Reshaping a minibinder for methylthioribulose-1-phosphate dehydratase

The starting design is a 73-residue minibinder that lays two helices against bacterial methylthioribulose-1-phosphate dehydratase, covering the target's N-terminal segment and nearby strands and loops. All structures and outcomes here come from computed predictions, not from measurements.

Target sequence: MYLNFIEKKNDFLRAARRTYESGIQTGTGGNLSVRLDDHCMLVKPSGFSYGACSEENLTVTDFSGKLMHGIYQPTRESVLHGNLYNRFPDIGGIVHVHSPYAILASLHYDQVELVTMHSALKLRESIPVIDVKTQAVEAQELYKVFHAFENNPSLSAFILRGHGIVAIGKTAEKAGQTAELIEETAMIFWEDEKMKYMKNS

Starting binder sequence: GLTPEQAQELAELLAEIAELDVELIKLIAKYARIMKRSGDSKAAREQRKKISAQWNKIIRVDKRMQRREAEYQ

Predicted structure:
Amino acid sequence: MYLNFIEKKNDFLRAARRTYESGIQTGTGGNLSVRLDDHCMLVKPSGFSYGACSEENLTVTDFSGKLMHGIYQPTRESVLHGNLYNRFPDIGGIVHVHSPYAILASLHYDQVELVTMHSALKLRESIPVIDVKTQAVEAQELYKVFHAFENNPSLSAFILRGHGIVAIGKTAEKAGQTAELIEETAMIFWEDEKMKYMKNS
Amino acid sequence: GLTPEQAQELAELLAEIAELDVELIKLIAKYARIMKRSGDSKAAREQRKKISAQWNKIIRVDKRMQRREAEYQ
Repeated sequence: MYLNFIEKKNDFLRAARRTYESGIQTGTGGNLSVRLDDHCMLVKPSGFSYGACSEENLTVTDFSGKLMHGIYQPTRESVLHGNLYNRFPDIGGIVHVHSPYAILASLHYDQVELVTMHSALKLRESIPVIDVKTQAVEAQELYKVFHAFENNPSLSAFILRGHGIVAIGKTAEKAGQTAELIEETAMIFWEDEKMKYMKNS
Repeated sequence: GLTPEQAQELAELLAEIAELDVELIKLIAKYARIMKRSGDSKAAREQRKKISAQWNKIIRVDKRMQRREAEYQ
């Protein structure tokens, strides 16, 4: 078995560029990772925007977040990615973004409904909102995330209330596309709920 | 398309990366055993340095391959 580094690196860089260009994550927020194998992941280093990811700042950690390659530090938030990779062998990429409509919907709802035909076809299930006490999901709260996937093995994302989308996929590029679709769907869901409220008030 | 010579050179670079990958897998497997046995010990930190050096080798060959691909465009 080999790590297929070139494919994984290219997936990472394409996902980073795509997510940056979509505009769903600004500044230096969010997290990106690609599974390299059963022990290691490429991660977006702390303090870098999605748009700054390049071959010059490739960062590799183990699933506990220990630096294995690179000169920049990972965020503590990447440990959630490592725990997902360890628990679910089929996950190949993870995109986390602080996108505004997903966050807004998460402040008012326990799930984001798939109100467009495209989101319903692609995602199949409403996106659960999960409550955690801190921005970095602590070990004692991981069961909430695992439970959501155990209840729905086809689930491709969840939203951390007030924090943002965590999307998964067989590749990071797929995870990024899912995050874009959820943000679009959350926007439409929010505006539709607002319109329904105004009409019924 | 690529000439036969160009295709052969790129295939040789890919084979070099595959060989480096085999060694990297062994280094990572050893790291996993060290972490299981003794946690984030001095041995674990030394093994991460060896892994990083192996990553640098792979990255160097990948960059050389990208330059050749650009030259062949």

The binder's first helix runs from target Tyr2 and Ile6 past His39 to Met68. Its connecting loop meets target Lys66, and its second helix returns across target His69 and Phe5 toward Glu55.

Each mutant is compared with the template, the best design so far, and its edits carry forward only if it becomes the new template. Edited residues belong to the binder, and the partners they touch belong to the target.

Problem: Arg48 rests against target Lys66 and Met68 and hydrogen-bonds to the Leu67 backbone, while Asn56 grazes His69. What follows from changing arginine 48 to valine and asparagine 56 to proline?

Solution: The mutant is predicted to weaken binding greatly. No reliable pose emerges, but valine cannot make arginine's side-chain hydrogen bonds, and proline probably disrupts the second helix.

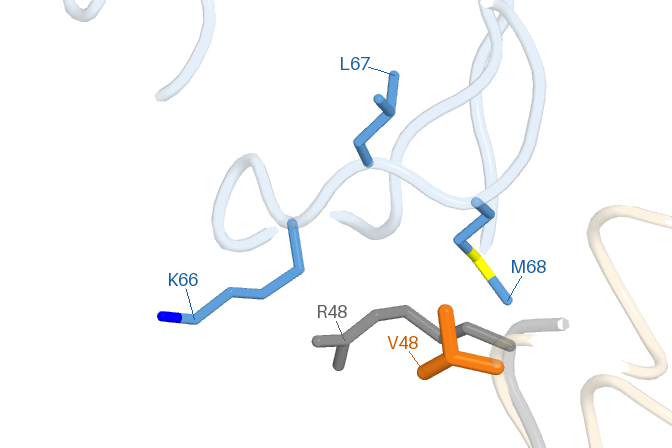
Arginine 48 to valine, overlaid on the template's pose, with the old side chain gray, the new one orange and target Lys66, Leu67 and Met68 blue. Dashes in these pictures mark polar contacts in a single prediction; some don't hold up in repeat predictions, and the text doesn't count them.

Problem: Asp21 touches target Tyr2, and loop residue Asp40 forms a salt bridge with Lys66. How do aspartate 21 to tyrosine and aspartate 40 to glutamate fare?

Solution: They are predicted to weaken binding. Tyr21 lies against Met1 and Phe5, while Glu40 hardly meets Lys66. The salt bridge may depend on side-chain length as well as charge.

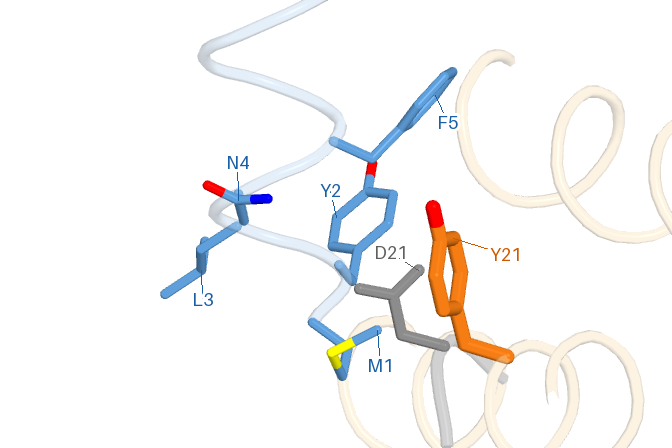
Aspartate 21 to tyrosine, beside target Met1 through Phe5.

Problem: Ile25 touches target Met1, Arg48 holds Lys66 through Met68, and binder Asp62 contacts Ile6 and pairs with Lys9. What about isoleucine 25 to methionine, arginine 48 to glycine and aspartate 62 to tryptophan?

Solution: Binding is predicted to weaken sharply, and the binder cannot be placed with confidence. Losing the charged side chains and putting flexible glycine in a helix could both contribute.

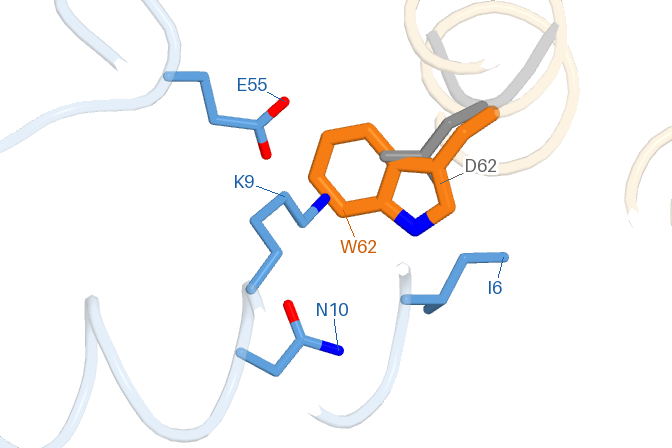
Aspartate 62 to tryptophan, overlaid on the template's pose near target Ile6, Lys9 and Glu55.

Problem: Asp21 touches target Tyr2, Tyr31 contacts Met68 and hydrogen-bonds to target Asp62, and Asn56 grazes His69. What comes of aspartate 21 to glutamate, tyrosine 31 to histidine and asparagine 56 to aspartate?

Solution: This mutant is predicted to strengthen binding greatly and becomes the template. Glu21 hydrogen-bonds to the backbone of Leu3, Asn4 and Phe5. His31 keeps only Met68, and Asp56 remains marginal. Glutamate's extra carbon plausibly brings its carboxylate within reach of exposed backbone NH groups, though no edit is tested alone.

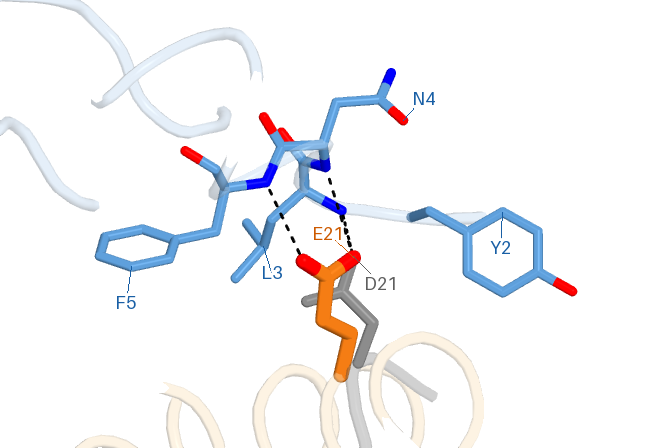
Aspartate 21 to glutamate, beside target Tyr2 through Phe5.

Problem: Ser52 hydrogen-bonds to target Met68 and His69, Trp55 covers a largely hydrophobic patch around Phe5, Leu36 and Val60, and Gln66 hydrogen-bonds to Glu55. What do serine 52 to histidine, tryptophan 55 to phenylalanine and glutamine 66 to arginine do?

Solution: Predicted binding stays about the same. His52 keeps the backbone bond to Met68, and Phe55 covers the patch's core without reaching Leu3 or Cys40. Arg66 pairs with Glu55 but approaches positive Lys9, so attraction and repulsion may cancel.

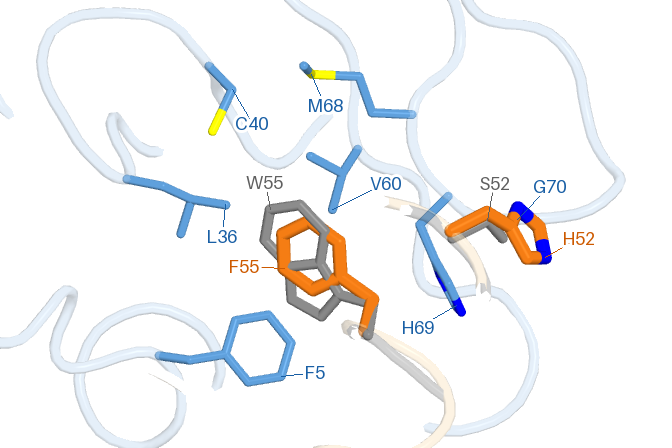
Tryptophan 55 to phenylalanine and serine 52 to histidine, near target Phe5, Val60 and His69.

Problem: Glu21 grips the target's N-terminal backbone, Ile25 lies along Met1 through Leu3, and Lys63 pairs with Glu56. What happens with glutamate 21 to serine, isoleucine 25 to leucine and lysine 63 to serine?

Solution: The combination is predicted to weaken binding. Ser21 merely touches Phe5, Leu25 moves to Phe5 and Asp37, and Ser63 hydrogen-bonds to Glu55. These contacts seem poor replacements for the lost backbone bonds and salt bridge.

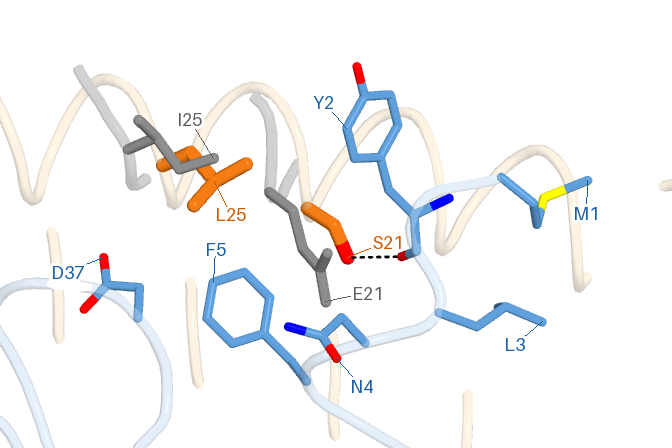
Glutamate 21 to serine and isoleucine 25 to leucine, near target Met1 through Phe5 and Asp37.

Problem: Ala18 touches target Tyr2, a helical turn from Glu21 and its bonds to the target backbone. How do alanine 18 to tyrosine and glutamate 21 to tryptophan compare?

Solution: A large weakening of binding is predicted. Both rings meet Tyr2, and Trp21 also reaches Met1 and Phe5. Aromatic packing apparently cannot replace a carboxylate that accepts backbone hydrogen bonds.

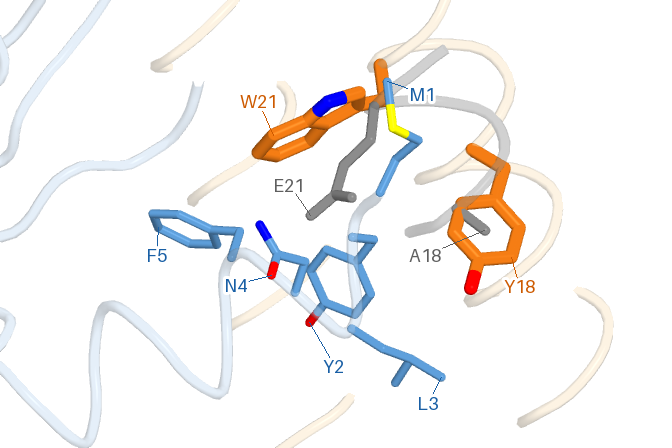
Glutamate 21 to tryptophan and alanine 18 to tyrosine, beside target Met1 through Phe5.

Problem: Ala32 brushes target His39, and Arg48 holds Lys66 through Met68. What results from alanine 32 to threonine and arginine 48 to tyrosine?

Solution: The pair is predicted to weaken binding severely. Without a trustworthy pose, contacts cannot explain this, although a rigid ring may fit the target loop less well than flexible arginine.

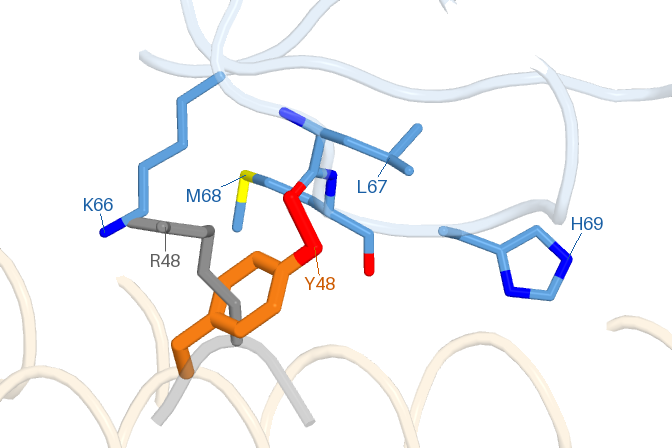
Arginine 48 to tyrosine, near target Lys66 through His69.

Problem: Ile51 rests on target Met68, and binder Asp62 touches Ile6 and pairs with Lys9. What about isoleucine 51 to methionine and aspartate 62 to tyrosine?

Solution: Binding is predicted to weaken. Met51 scarcely reaches Met68, while Tyr62 lies against Ile6 and Lys9 and hydrogen-bonds to Asn10. The new bond may not repay the lost salt bridge and looser packing.

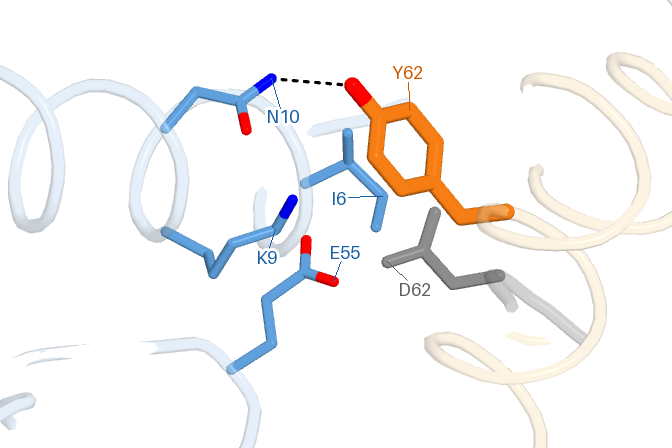
Aspartate 62 to tyrosine, near target Ile6, Lys9 and Asn10.

Problem: Loop residue Ser41 has no lasting target contact, while Ser52 hydrogen-bonds to Met68 and His69. What do serine 41 to asparagine and serine 52 to aspartate do?

Solution: They leave predicted binding essentially unchanged. Asn41 stays clear of the target, and Asp52 preserves serine's hydrogen bonds, which probably explains the tolerance.

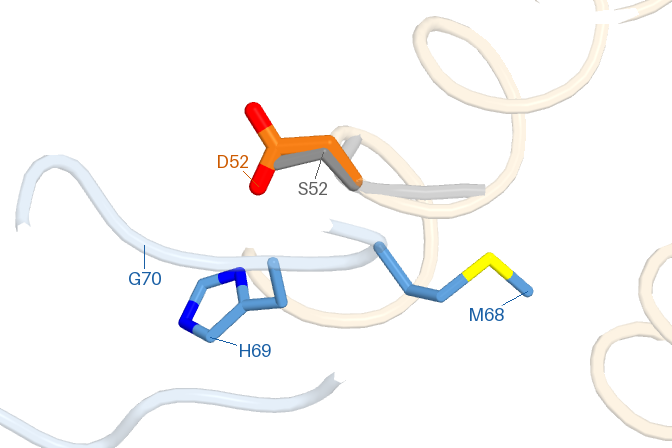
Serine 52 to aspartate, beside target Met68, His69 and Gly70.

Problem: Ile28 contacts target His39 and Cys40, Arg48 holds Lys66 through Met68, and Trp55 covers the hydrophobic patch. What follows from isoleucine 28 to histidine, arginine 48 to leucine and tryptophan 55 to methionine?

Solution: Together they are predicted to weaken binding greatly. His28 makes only glancing contact, Leu48 keeps just Met68, and Met55 loses Leu3, Leu36 and Cys40. Thinner packing and the missing Leu67 hydrogen bond likely share the blame.

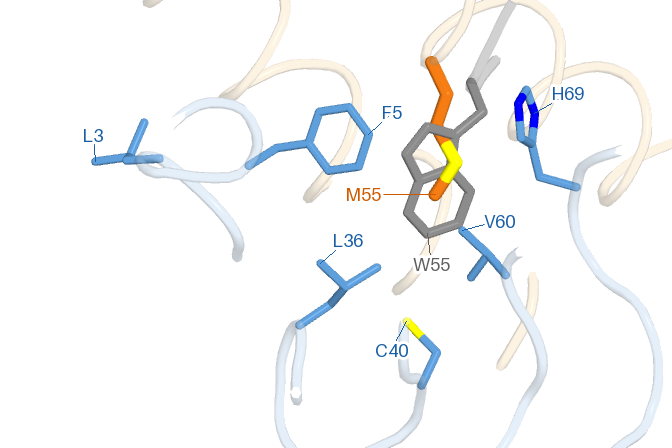
Tryptophan 55 to methionine, near target Phe5, Leu36, Val60 and His69.

Problem: Ile25 lies along target Met1 through Leu3, and Ala32 brushes His39. How do isoleucine 25 to alanine and alanine 32 to threonine fare?

Solution: Weaker binding is predicted. Ala25 loses steady contact, and Thr32 still only skims His39. Binder Glu21 also loses its Leu3 bond, suggesting that a bulky neighbor helps hold the target's N-terminus in place.

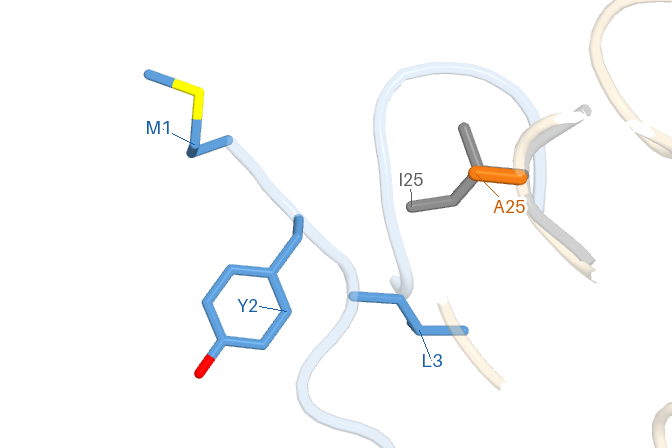
Isoleucine 25 to alanine, beside target Met1, Tyr2 and Leu3.

Problem: Met35 lightly touches target Asp62 and Lys66, and Asp40 pairs with that lysine. What happens with methionine 35 to glutamate and aspartate 40 to tyrosine?

Solution: The mutant is predicted to weaken binding. Tyr40 loses hold of the target, and Glu35 takes over the Lys66 salt bridge. The relocated charge sits near target Asp62, where repulsion may make it less useful.

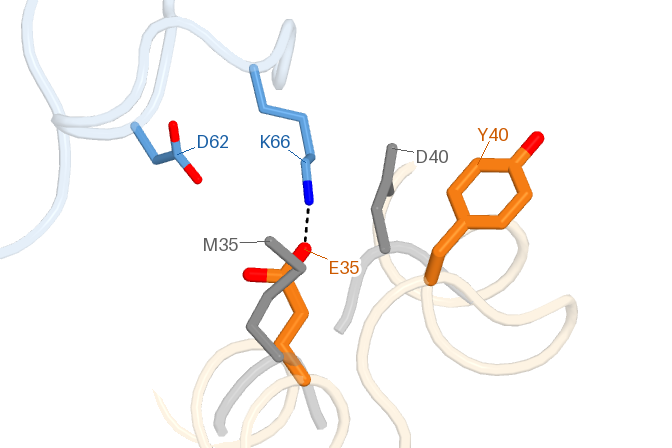
Methionine 35 to glutamate and aspartate 40 to tyrosine, near target Asp62 and Lys66.

Problem: Ser52 hydrogen-bonds to target Met68 and His69, Asp56 grazes His69, and Ile58 skims Phe5. What comes of serine 52 to alanine, aspartate 56 to phenylalanine and isoleucine 58 to valine?

Solution: Binding is predicted to weaken sharply. Ala52 packs without hydrogen bonds, Phe56 reaches Leu58, Val60 and His69, and Val58 meets Ile6. The pose shifts, perhaps to accommodate the new ring, and binder Glu21 loses its bonds to Leu3 and Asn4.

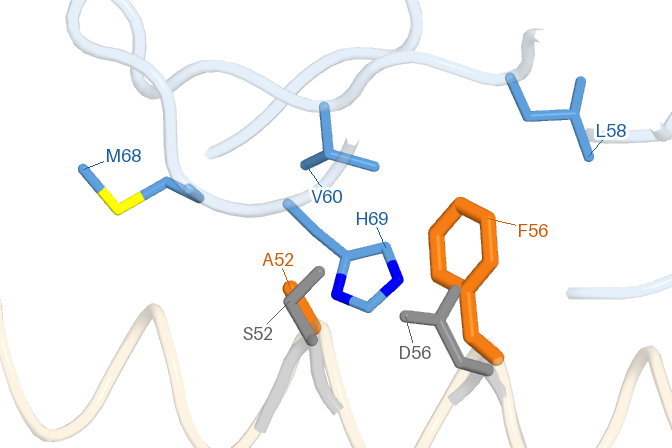
Serine 52 to alanine and aspartate 56 to phenylalanine, with the template overlaid on the new pose near target Leu58, Val60, Met68 and His69.

Problem: Ile59 rests on target Phe5 and His69, and binder Asp62 pairs with Lys9 close to negative Glu55. What about isoleucine 59 to alanine and aspartate 62 to serine?

Solution: These edits are predicted to weaken binding greatly. Ala59 hardly reaches Phe5, while Ser62 touches Phe5 and hydrogen-bonds to Lys9. Losing hydrophobic bulk and the salt bridge probably outweighs any relief from Glu55 repulsion.

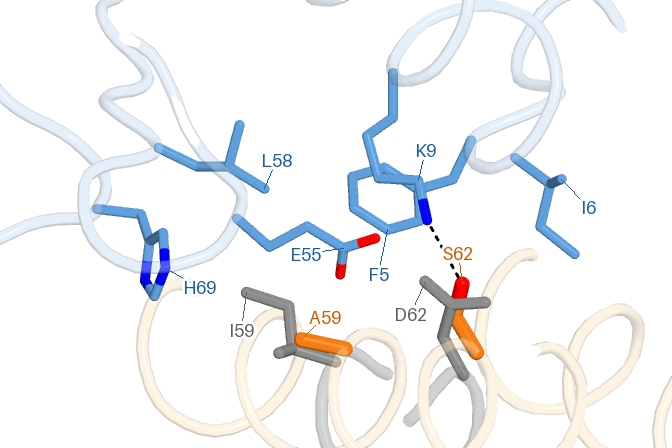
Aspartate 62 to serine and isoleucine 59 to alanine, near target Phe5, Lys9, Glu55 and His69.

Problem: His31 touches target Met68, and Trp55 spans the hydrophobic patch out to Leu3 and Cys40. What results from histidine 31 to tyrosine and tryptophan 55 to phenylalanine?

Solution: The pair is predicted to strengthen binding, and this mutant becomes the template. Tyr31 keeps Met68 and regains its hydrogen bond to target Asp62, while Phe55 retains Phe5, Leu36, Val60 and His69. Tyrosine's longer reach may help, but neither edit is isolated.

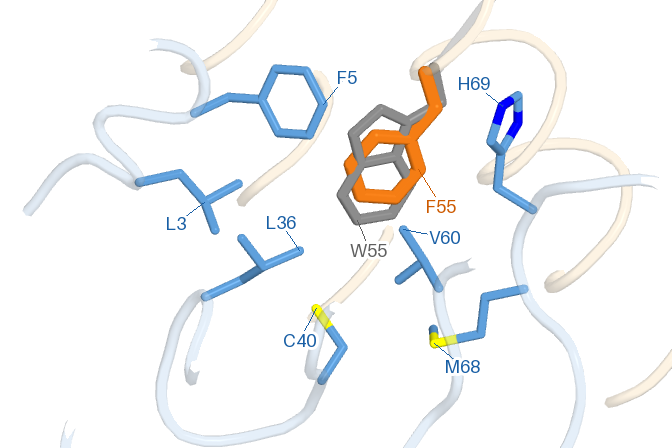
Tryptophan 55 to phenylalanine, near target Phe5, Leu36, Val60 and His69.

Problem: Neither Val22 in the first helix nor Lys49 in the second steadily touches the target. What do valine 22 to alanine and lysine 49 to asparagine do?

Solution: Predicted binding holds about level. The new residues also stay off the target, which likely explains the indifference.

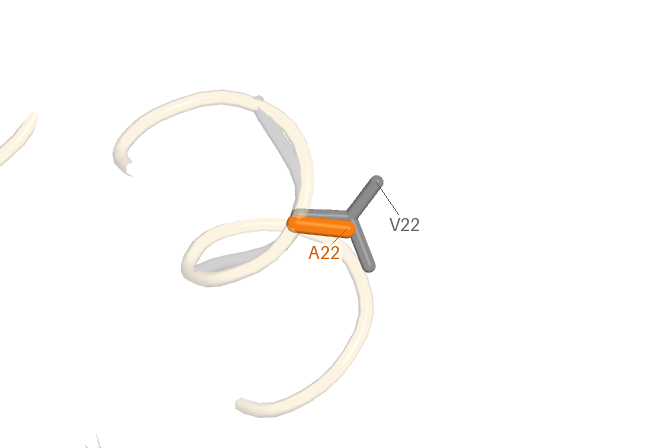
Valine 22 to alanine, with no target residue near enough to draw.

Problem: Ile51 rests on target Met68, and Ser52 hydrogen-bonds to Met68 and His69. How do isoleucine 51 to valine and serine 52 to methionine fare?

Solution: They are predicted to weaken binding severely. Both new residues touch Met68, but the hydrogen bonds at position 52 vanish. Methionine may be unable to maintain the close polar fit against this loop.

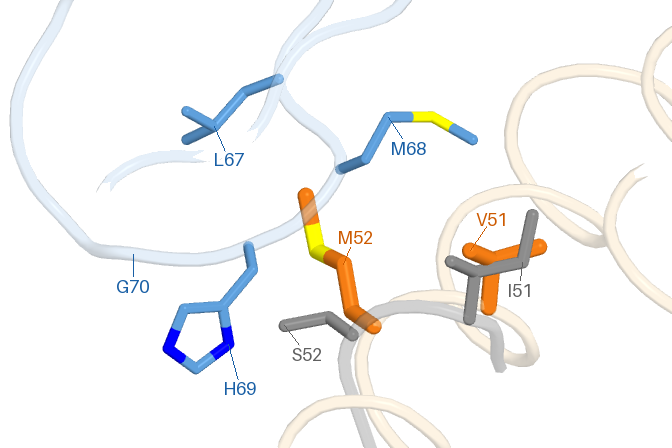
Serine 52 to methionine and isoleucine 51 to valine, beside target Leu67 through Gly70.

The best design overall carries aspartate 21 to glutamate, tryptophan 55 to phenylalanine and asparagine 56 to aspartate, with Tyr31 restored. Its interface is confidently modelled, and it is predicted to bind far more strongly than the starting design.

Final binder sequence: GLTPEQAQELAELLAEIAELEVELIKLIAKYARIMKRSGDSKAAREQRKKISAQFDKIIRVDKRMQRREAEYQ

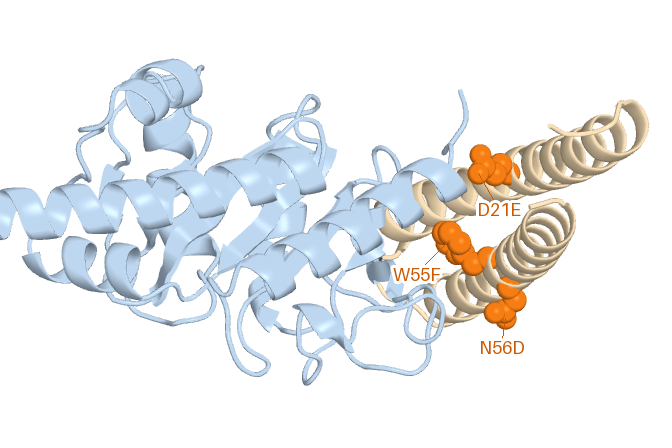
The final complex, with the target pale blue, the binder pale orange and side chains that differ from the start as orange spheres.

On the binder's first helix, the predictions favor glutamate at 21 for the target's N-terminal backbone, isoleucines at 25 and 28 for packing, and tyrosine at 31 for target Asp62. On the second, they favor arginine at 48, a polar residue at 52 that preserves the backbone bond to target Met68, and an aromatic ring at 55 between isoleucines at 51 and 59. Binder aspartates at 40 and 62 pair with target Lys66 and Lys9.

Because the edits come in groups, these preferences remain inferences. The predictions argue against replacing binder Arg48, shrinking interface isoleucines, putting proline or a bulky ring at 56, and trading hydrogen bonds or salt bridges for extra packing. Binder positions 22, 41 and 49 appear to tolerate change.